# An antibody against RNA polymerase subunit epsilon

The binder covers a surface made of a helix, neighbouring strands and exposed loops on DNA-directed RNA polymerase subunit epsilon from Halalkalibacterium halodurans.

Target sequence: MIYKIFYQKDFDQVPVRENTDSLYVEAESEADVRKKLSEKNYNLEFITPISGEFLAYEQQKEHFTVEKL

Starting antibody Fv: VH: EVQLLESGGGLVQPGGSLRLSCAASGFILAFHPMSWVRQAPGKGLEWVSSIMQSGSSTYYADSVKGRFTISRDNSKNTLYLQMNSLRAEDTAVYYCARYPPGDRSPQYNTGVWGQGTTVTVSS VL: QAVLTQPASLSASPGASASLTCTLRSGISVGSKVIYWYQQKPGSPPQYLLRYAYDSYKQQGSGVPSRFSGSKDASANAGILLISGLQSEDEADYYCMILLDKKMVFGGGTKLTVL

Predicted complex (target, then binder):
């Protein structure tokens, strides 16, 4: 299942759009996403599975890529 | 039930050493940055140290740099604080706590503190 | 100059509201910080209450009553903890905290007395 993750690289920052990054990960569950990302030391804000029309929309974005973790 | 339990406190002479442990239960420690915070008798809260999820990034209060070392063993769900060259001013209750979460998920965004372990540095 | 300044004590009547301030020193804007709040009762560890950066980035701690809320007063460069409908069990020490240069920085605490 593909997950979209919103995060900040710096825990000190107020989470505004310009400080928030996103990435995509294939994982079995939210816990599996957190395990795969634990070595990155990201400040994870929000994790959501994406599928169907939402996934199709995200895949149209120029820089869409699923991280290999 | 999510819990943090500190241990290893005690009475120690100035210049001595002590190792604190913090056992986590009910959650996966590896998913959380962690901190040590201390409180001297009758005083406020003082941050001591923090460690990121992987253990590769650590931060220390100036008052403890070079004397204290924070570490974690994620396979044992345990956080540690090695305290060397102890001084009378290190006398306090030491709490382990989750580092402040940015997370929106209720399972991962709750601030959790242990019950504390007392360190007394006295001749 | 302390990074965070809190009044040492505050008193208010049951049923009233208490407004606890956490003032950041000159050079650190409250607008750029998430303000964290903790409650500590005698003989007990601190408990996380809530955090506030702005209305779309705030979070109530688990089990914390909605009568506790956070805000900011930009003109005073301060974070605010509002406790409405004060109850006797609200008598406690209250600490604010910010993250600054990867460090957790606590205020000196305010002792709230409910008379």
């Amino acid at each position: 299942m593909i997950y979209k993750i919103f995060y900040q690289k710096d825990f000190d920052q107020v989470p505004v759009r310009e400080n928030t990054d996103s990435l995509y990960v294939e994982a079995e569950s939210e816990a599996d996403v957190r395990k795969k990302l634990s070595e990155k030391n990201y400040n994870l804000e929000f994790i959501t599975p994406i599928s169907g029309e939402f996934l199709a929309y995200e895949q149209q974005k120029e820089h869409f890529t699923v991280e290999k973790l | 039930e999510v819990q943090l339990l500190e241990s290893g406190g005690g009475l120690v002479q100035p210049g001595g050493s002590l190792r604190l442990s913090c056992a986590a239960s009910g959650f996966i420690l590896a998913f959380h940055p962690m901190s040590w915070v201390r409180q001297a008798p009758g005083k406020g809260l003082e941050w001591v140290s923090s460690i990121m999820q992987s253990g590769s990034s650590t931060y220390y209060a100036d008052s403890v740099k070079g004397r204290f070392t924070i570490s974690r063993d994620n396979s044992k769900n345990t956080l540690y604080l090695q305290m060397n060259s102890l001084r009378a001013e290190d006398t306090a209750v030491y709490y382990c706590a989750r580092y402040p979460p940015g997370d929106r998920s209720p399972q991962y965004n709750t601030g959790v503190w242990g019950q504390g372990t007392t360190v007394t540095v006295s001749s | 100059q302390a990074v965070l300044t809190q009044p040492a004590s505050l008193s208010a009547s049951p049923g009233a509201s208490a407004s606890l301030t956490c003032t950041l020193r000159s050079g650190i804007s409250v607008g750029s910080k998430v303000i964290y709040w903790y409650q500590q009762k005698p003989g007990s560890p601190p408990q996380y209450l809530l955090r506030y950066a702005y209305d779309s980035y705030k979070q109530q701690g688990s089990g914390v009553p909605s009568r506790f809320s956070g805000s900011k007063d930009a003109s005073a460069n301060a974070g605010i903890l509002l406790i409405s409908g004060l109850q006797s069990e609200d008598e406690a020490d209250y600490y604010c905290m910010i993250l600054l240069d990867k460090k957790m920085v606590f205020g000196g605490g305010t002792k709230l007395t409910v008379l």

HC and LC mark the antibody's heavy and light chains, each numbered sequentially; residues without either label belong to the target. All structures and binding outcomes here are computed, not measured. Each trial modifies the best design so far, called the reference, and is compared with it.

## The heavy-chain loops and their neighbours

Trial 1. Can I order HC Ser54Gly + HC Asp103Arg + HC Tyr108Asp + LC Lys33Tyr without expecting to lose binding?

Prediction: No, binding likely drops sharply.

In the reference, HC Ser54 hydrogen-bonds to Asn41, HC Asp103 forms a salt bridge with Arg34, HC Tyr108 lies against that arginine, and LC Lys33 grazes Val14. The variant cannot be placed reliably on the target. Setting a positive charge opposite Arg34 is a plausible cause, but no change is isolated.

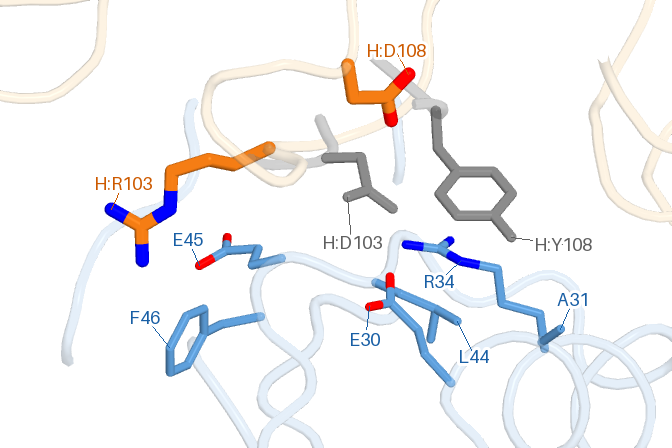
HC Asp103Arg + HC Tyr108Asp near Arg34 and Leu44, with old side chains gray, new ones orange and target residues blue. In every panel, a dashed line is a polar contact in that particular model; the text follows the consensus of the predictions, so the two can differ.

Trial 2. Might HC Gly102Leu be expected to bind more poorly?

Prediction: No; binding should be similar, and the reference stays.

This CDR-H3 position keeps its backbone hydrogen bond to Asn43, while leucine adds packing against Gln8, Pro15, Asn43 and Glu45. However, HC Arg104 loses its salt bridge to Glu45, so gains and losses may cancel.

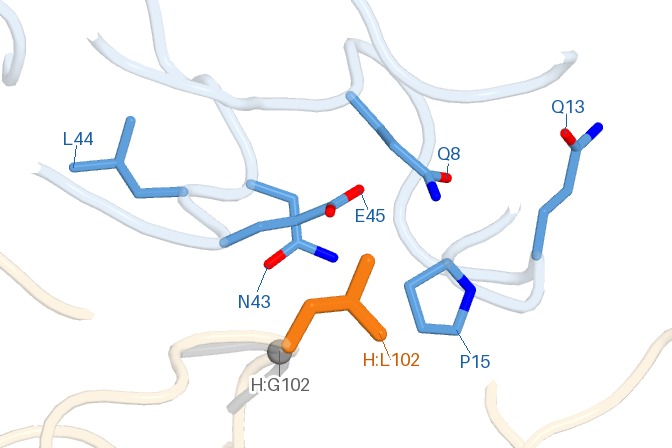
HC Gly102Leu beside Gln8, Pro15, Asn43 and Glu45.

Trial 3. How does HC Met52Ser + HC Gln53His + HC Arg104His + LC Asp101Lys stack up against the reference?

Prediction: Far behind it.

Originally, HC Met52 touches Phe11 and Asn41, HC Gln53 hydrogen-bonds to Asn41 and Tyr42, HC Arg104 pairs with Glu45, and the LC Asp101 backbone bonds to Asp12. No dependable arrangement emerges for the variant, perhaps because so much of the interface is disturbed at once.

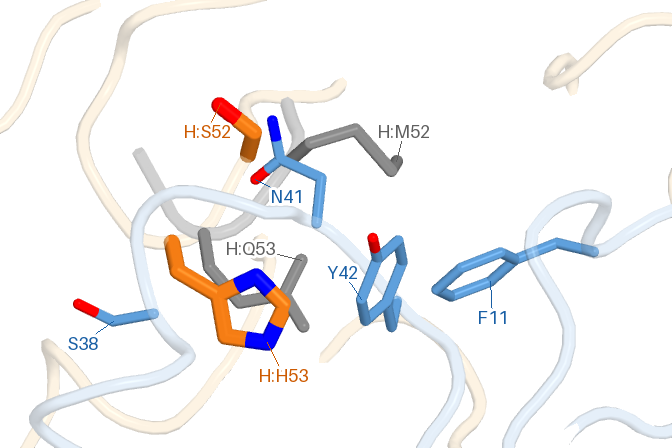
HC Met52Ser + HC Gln53His near Phe11, Asn41 and Tyr42.

Trial 4. If the binder carried HC Phe31Met, would its predicted binding get stronger?

Prediction: No, it would weaken instead.

The CDR-H1 phenylalanine rests against Arg34 and Lys35 on the helix, whereas methionine only brushes Ala31. A broad, rigid ring probably covers those long side chains better than a flexible chain does.

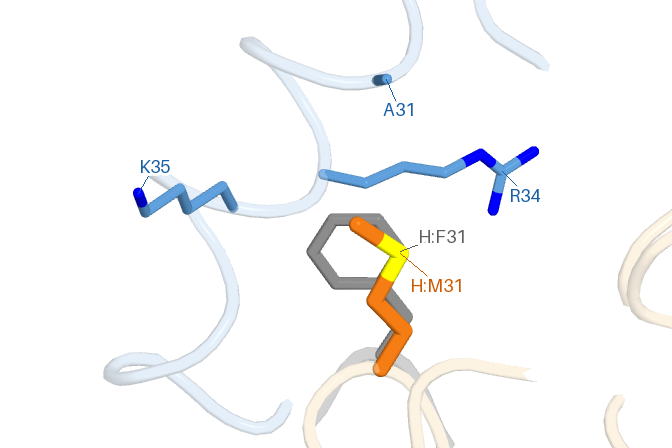
HC Phe31Met beside Ala31, Arg34 and Lys35.

Trial 5. Tighter or looser binding after HC Met52Thr + LC Lys102Ser?

Prediction: Slightly looser.

Threonine in CDR-H2 still meets Asn41 but no longer reaches Phe11, which also loses contact with LC Leu99. Serine in CDR-L3 gives up the salt bridge to Asp10. Reduced cover of the aromatic ring or the missing charge pair could account for the cost.

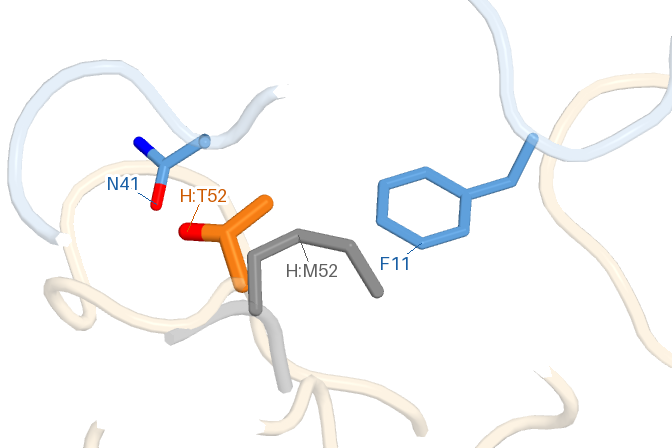
HC Met52Thr with Phe11 and Asn41.

Trial 6. Can I order HC Gly102Leu + HC Arg104Tyr without expecting to lose binding?

Prediction: Yes, binding should hold steady, though the pair is not kept.

Tyrosine preserves the backbone hydrogen bond with Glu45 but loses arginine's salt bridge and its packing against Glu45 and Phe46. Leucine now lies against Pro15, Asn43 and Glu45. With that leucine present, the arginine side chain appears replaceable.

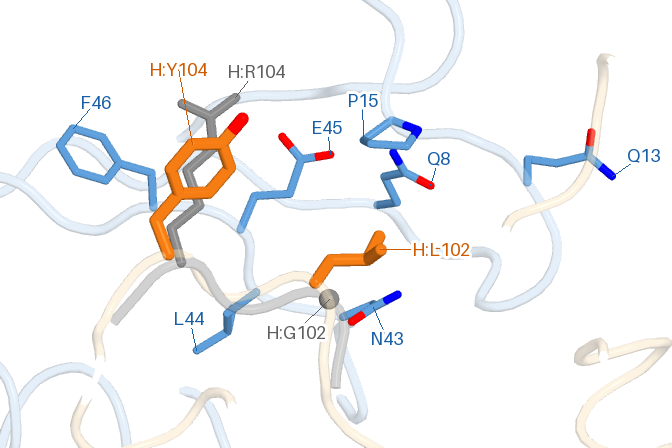
HC Gly102Leu + HC Arg104Tyr near Pro15, Asn43, Glu45 and Phe46.

## Around the target's Phe11 loop and Asn41

Trial 7. Might LC Lys33Glu + LC Tyr57Ile be expected to bind more poorly?

Prediction: Yes, much poorer binding is expected.

LC Lys33 only skims Val14, while LC Tyr57 in CDR-L2 leans on Pro15. The variant's placement is too uncertain to assign contacts. Losing a ring against proline may hurt, as may adding an acid near a loop that contains Asp12.

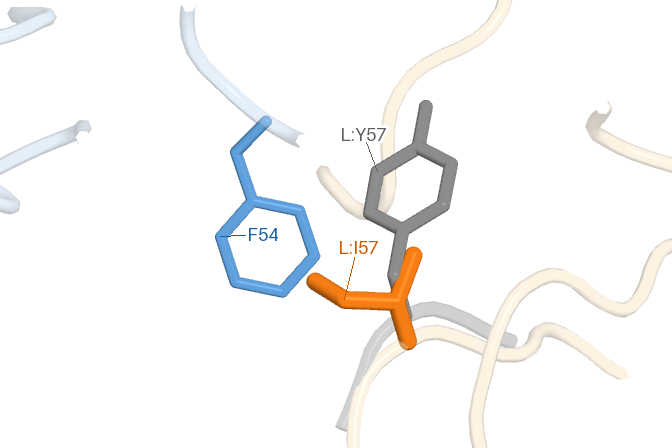
LC Tyr57Ile with target Phe54, the old binder overlaid on the new pose.

Trial 8. How does HC Met52Tyr + LC Leu99Ile compare with the reference on binding?

Prediction: Roughly level, so the reference stands.

Tyrosine spans Phe11 and Asn41 as methionine does, suggesting room for a larger side chain. Isoleucine in CDR-L3 keeps contact with Asp12 but lets go of Phe11.

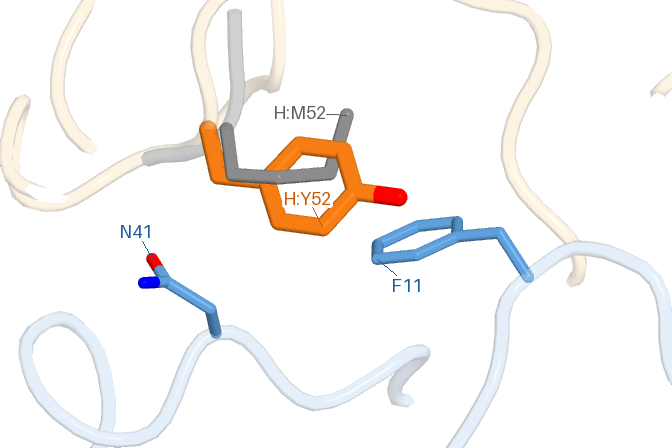
HC Met52Tyr with Phe11 and Asn41.

Trial 9. If the binder carried HC Gly102Leu + LC Leu100His, would its predicted binding get stronger?

Prediction: No, it would stay about the same, and neither change is kept.

HC Leu102 again gains packing around Asn43 as HC Arg104 loses its salt bridge. LC His100, like the leucine it replaces, hardly reaches Asp12, which may be why it adds nothing evident.

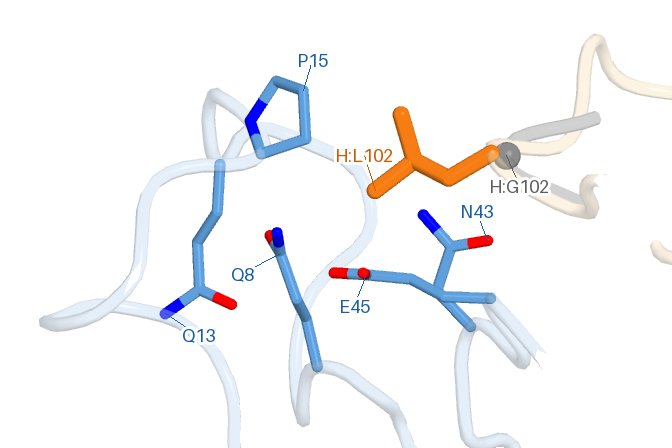
HC Gly102Leu among Gln8, Pro15, Asn43 and Glu45.

Trial 10. Tighter or looser binding after HC Gln53Ser + HC Arg104Trp + LC Leu100Lys + LC Asp101Arg?

Prediction: Looser.

The binder shifts on the target. HC Ser53 engages Ser38 and Glu39 instead of Asn41 and Tyr42, and HC Trp104 leaves Glu45 and Phe46 for Asn43. The LC positions meet Asp12 much as before. HC Pro33 and HC Met52 lose Phe11, and HC Phe31 loses Arg34, so the cost may lie in the displacement as a whole.

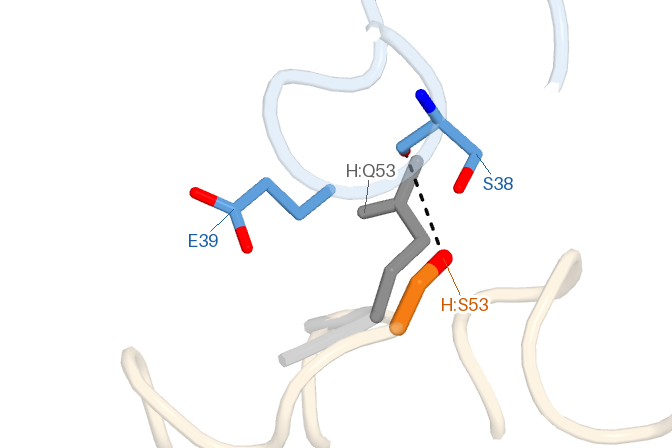
HC Gln53Ser near Ser38 and Glu39, the old binder overlaid on the new pose.

Trial 11. Can I order HC Met52Leu without expecting to lose binding?

Prediction: Yes, binding should improve slightly. This becomes the reference.

Leucine touches Phe11 and Asn41 just as methionine does, so the contacts do not explain the gain. One possibility is that a less flexible hydrophobic side chain gives up less freedom on binding.

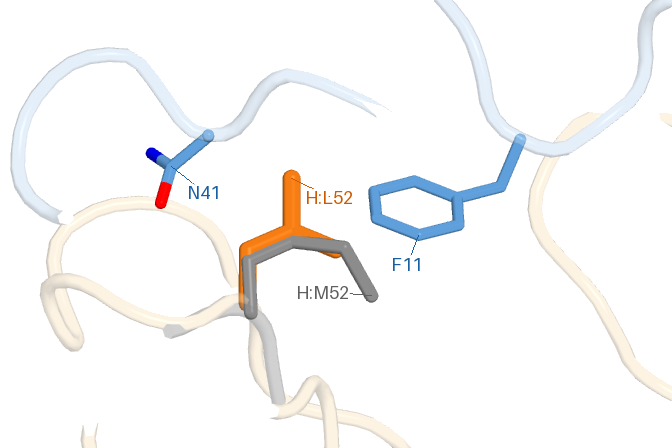
HC Met52Leu with Phe11 and Asn41.

Trial 12. Might LC Leu99Ile be expected to bind more poorly?

Prediction: No; binding should be similar, and the reference is unchanged.

Isoleucine retains Asp12 and loses Phe11, as in trial 8. HC Pro33, HC Leu52 and HC Tyr99 still surround that ring, which may make the light-chain contribution dispensable.

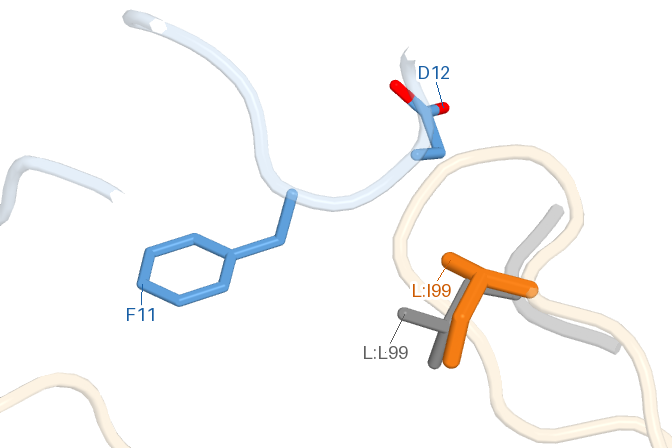
LC Leu99Ile beside Phe11 and Asp12.

Trial 13. How does LC Asp101Asn stack up against the reference?

Prediction: Roughly level, and it is not adopted.

The hydrogen bond to Asp12 comes from this position's backbone, so asparagine keeps it. Removing a negative charge near Asp12 brings no evident net benefit.

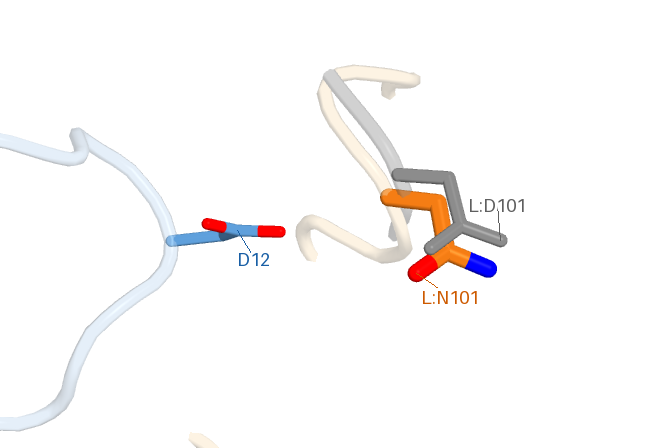
LC Asp101Asn beside Asp12.

## The strands, the helix and the surrounding rim

Trial 14. If the binder carried HC Ser57Glu + HC Gly102Leu + LC Tyr57Phe + LC Leu99Ile, would its predicted binding get stronger?

Prediction: Yes, it would. All four changes enter the reference.

HC Leu102 adds packing against Gln8, Asn43 and Glu45, while HC Arg104 again loses its salt bridge. LC Phe57 keeps a ring on Pro15, LC Ile99 holds Asp12 but not Phe11, and HC Glu57 stays at the fringe of Asn41. The leucine and isoleucine changes are each neutral alone in earlier trials, so the gain may come from the others or from the combination.

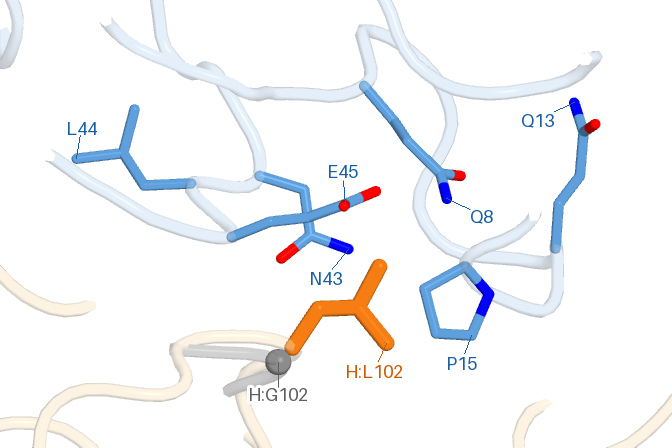
HC Gly102Leu with Gln8, Asn43 and Glu45.

Trial 15. Tighter or looser binding after HC Ser105Asn + LC Leu100Gln?

Prediction: Tighter. Both changes are carried forward.

HC Ser105 in CDR-H3 scarcely reaches Glu30 and Arg34, whereas the longer asparagine hydrogen-bonds to Glu30. LC position 100 remains marginal to Asp12. An amide donating to the helix carboxylate is the likelier explanation, although this trial does not separate the changes.

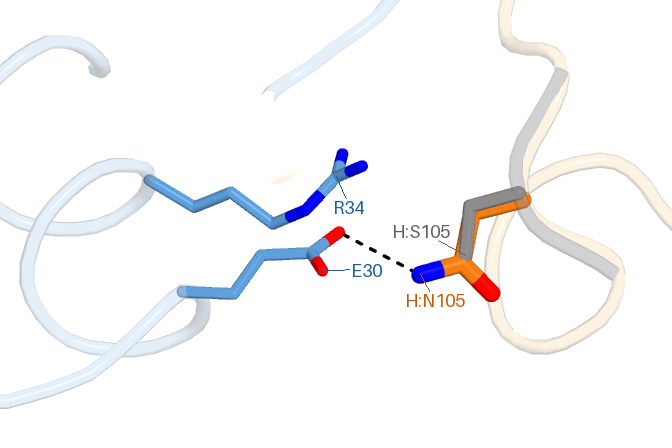
HC Ser105Asn near Glu30 and Arg34.

Trial 16. Can I order HC Pro33Leu + HC Glu57Ser + HC Tyr99Ile + LC Asp101Asn without expecting to lose binding?

Prediction: No, binding likely drops a great deal.

HC Leu33 still touches Phe11, but HC Ile99 loses tyrosine's contact with it, and HC Ser57 makes no lasting contact. LC Asn101 keeps the backbone bond to Asp12, as in the neutral trial 13. Disturbed packing around Phe11 is a reasonable suspect, though HC Leu102 also loses its Gln8 contact and its hydrogen bond to Asn43.

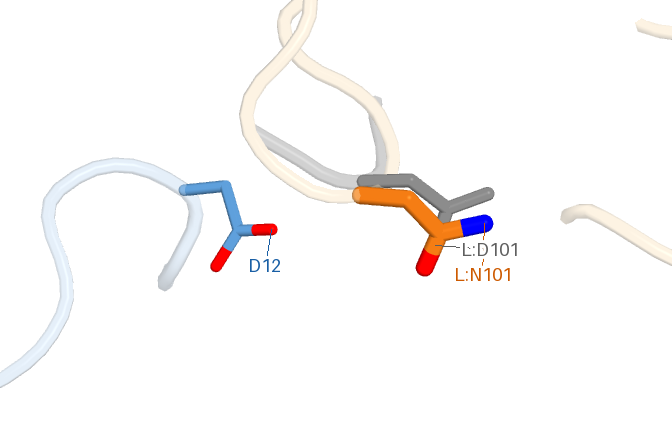
LC Asp101Asn next to Asp12.

Trial 17. Might HC Tyr108Glu be expected to bind more poorly?

Prediction: Yes, far poorer binding is expected.

Both residues lie against Arg34, so the contacts alone do not explain so large a drop. Glutamate forms no salt bridge there despite its charge. The arginine may favor an aromatic face, and another acid may sit poorly near HC Asp103 and target Glu30.

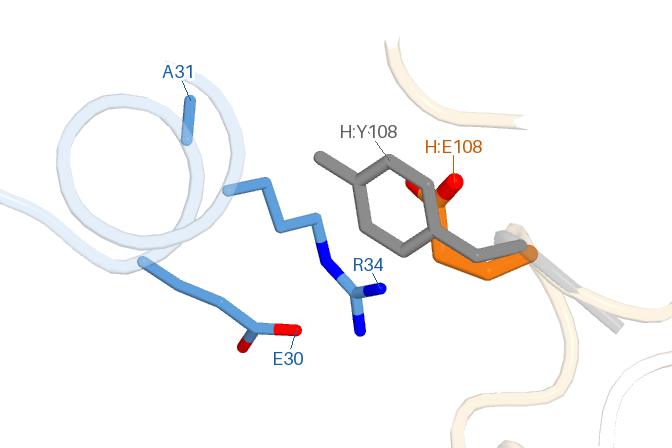
HC Tyr108Glu near Glu30, Ala31 and Arg34.

Trial 18. How does HC Asn105Ser compare with the reference on binding?

Prediction: Behind it, so asparagine stays.

Returning to serine removes the hydrogen bond to Glu30. Because LC Gln100 remains, this isolates HC Asn105 and supports its role in the gain of trial 15.

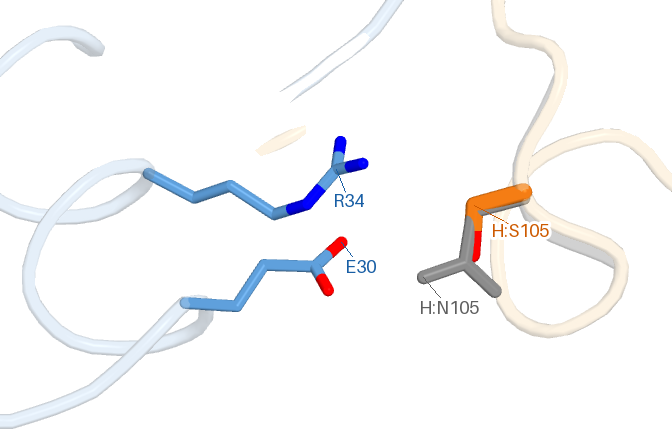
HC Asn105Ser near Glu30 and Arg34.

## The whole interface

The best design comes from trial 15 and carries HC Met52Leu + HC Ser57Glu + HC Gly102Leu + HC Ser105Asn + LC Tyr57Phe + LC Leu99Ile + LC Leu100Gln. It is predicted to bind far better than the start, with moderate confidence in the modelled interface.

Final sequence: VH: EVQLLESGGGLVQPGGSLRLSCAASGFILAFHPMSWVRQAPGKGLEWVSSILQSGSETYYADSVKGRFTISRDNSKNTLYLQMNSLRAEDTAVYYCARYPPLDRNPQYNTGVWGQGTTVTVSS VL: QAVLTQPASLSASPGASASLTCTLRSGISVGSKVIYWYQQKPGSPPQYLLRYAYDSFKQQGSGVPSRFSGSKDASANAGILLISGLQSEDEADYYCMIIQDKKMVFGGGTKLTVL

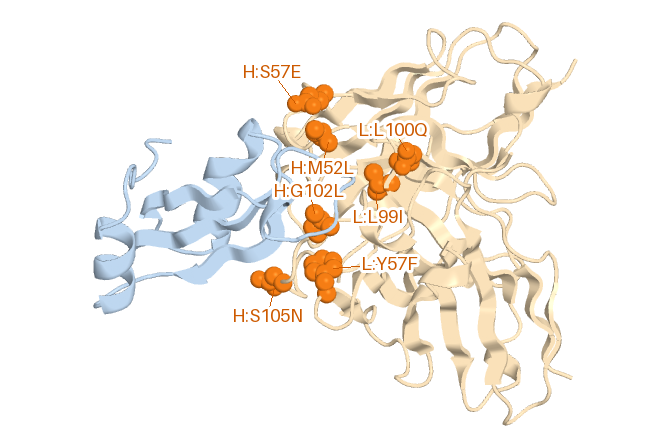
The final complex, with the target pale blue, the binder pale orange and side chains that differ from the start as orange spheres.

On the helix, the predictions favor aromatic rings at HC Phe31 and HC Tyr108 against Arg34, and the amide of HC Asn105 reaching Glu30. HC Asp103 supplies a salt bridge to Arg34, though it is never tested alone. Along Asn43 to Glu45, CDR-H3 makes backbone hydrogen bonds, and HC Leu102 packing appears able to stand in for the HC Arg104 salt bridge.

Around Phe11, they favor HC Pro33, HC Tyr99 and a hydrophobic residue at HC position 52 long enough to reach the ring, with leucine slightly ahead. Polar HC Gln53, HC Ser54 and HC Ser56 hold Asn41, while aromatic LC Tyr54 and LC Phe57 cover Val16 and Pro15. LC positions 99 and 101 tolerate conservative changes.

The predictions argue against replacing the rings on the helix, even with a complementary charge, and against shortening HC Asn105. Less certainly, since the evidence comes from combined changes, they disfavor removing the rings at HC position 99 or LC position 57, reversing interface charges, and altering HC Gln53 and HC Arg104 together.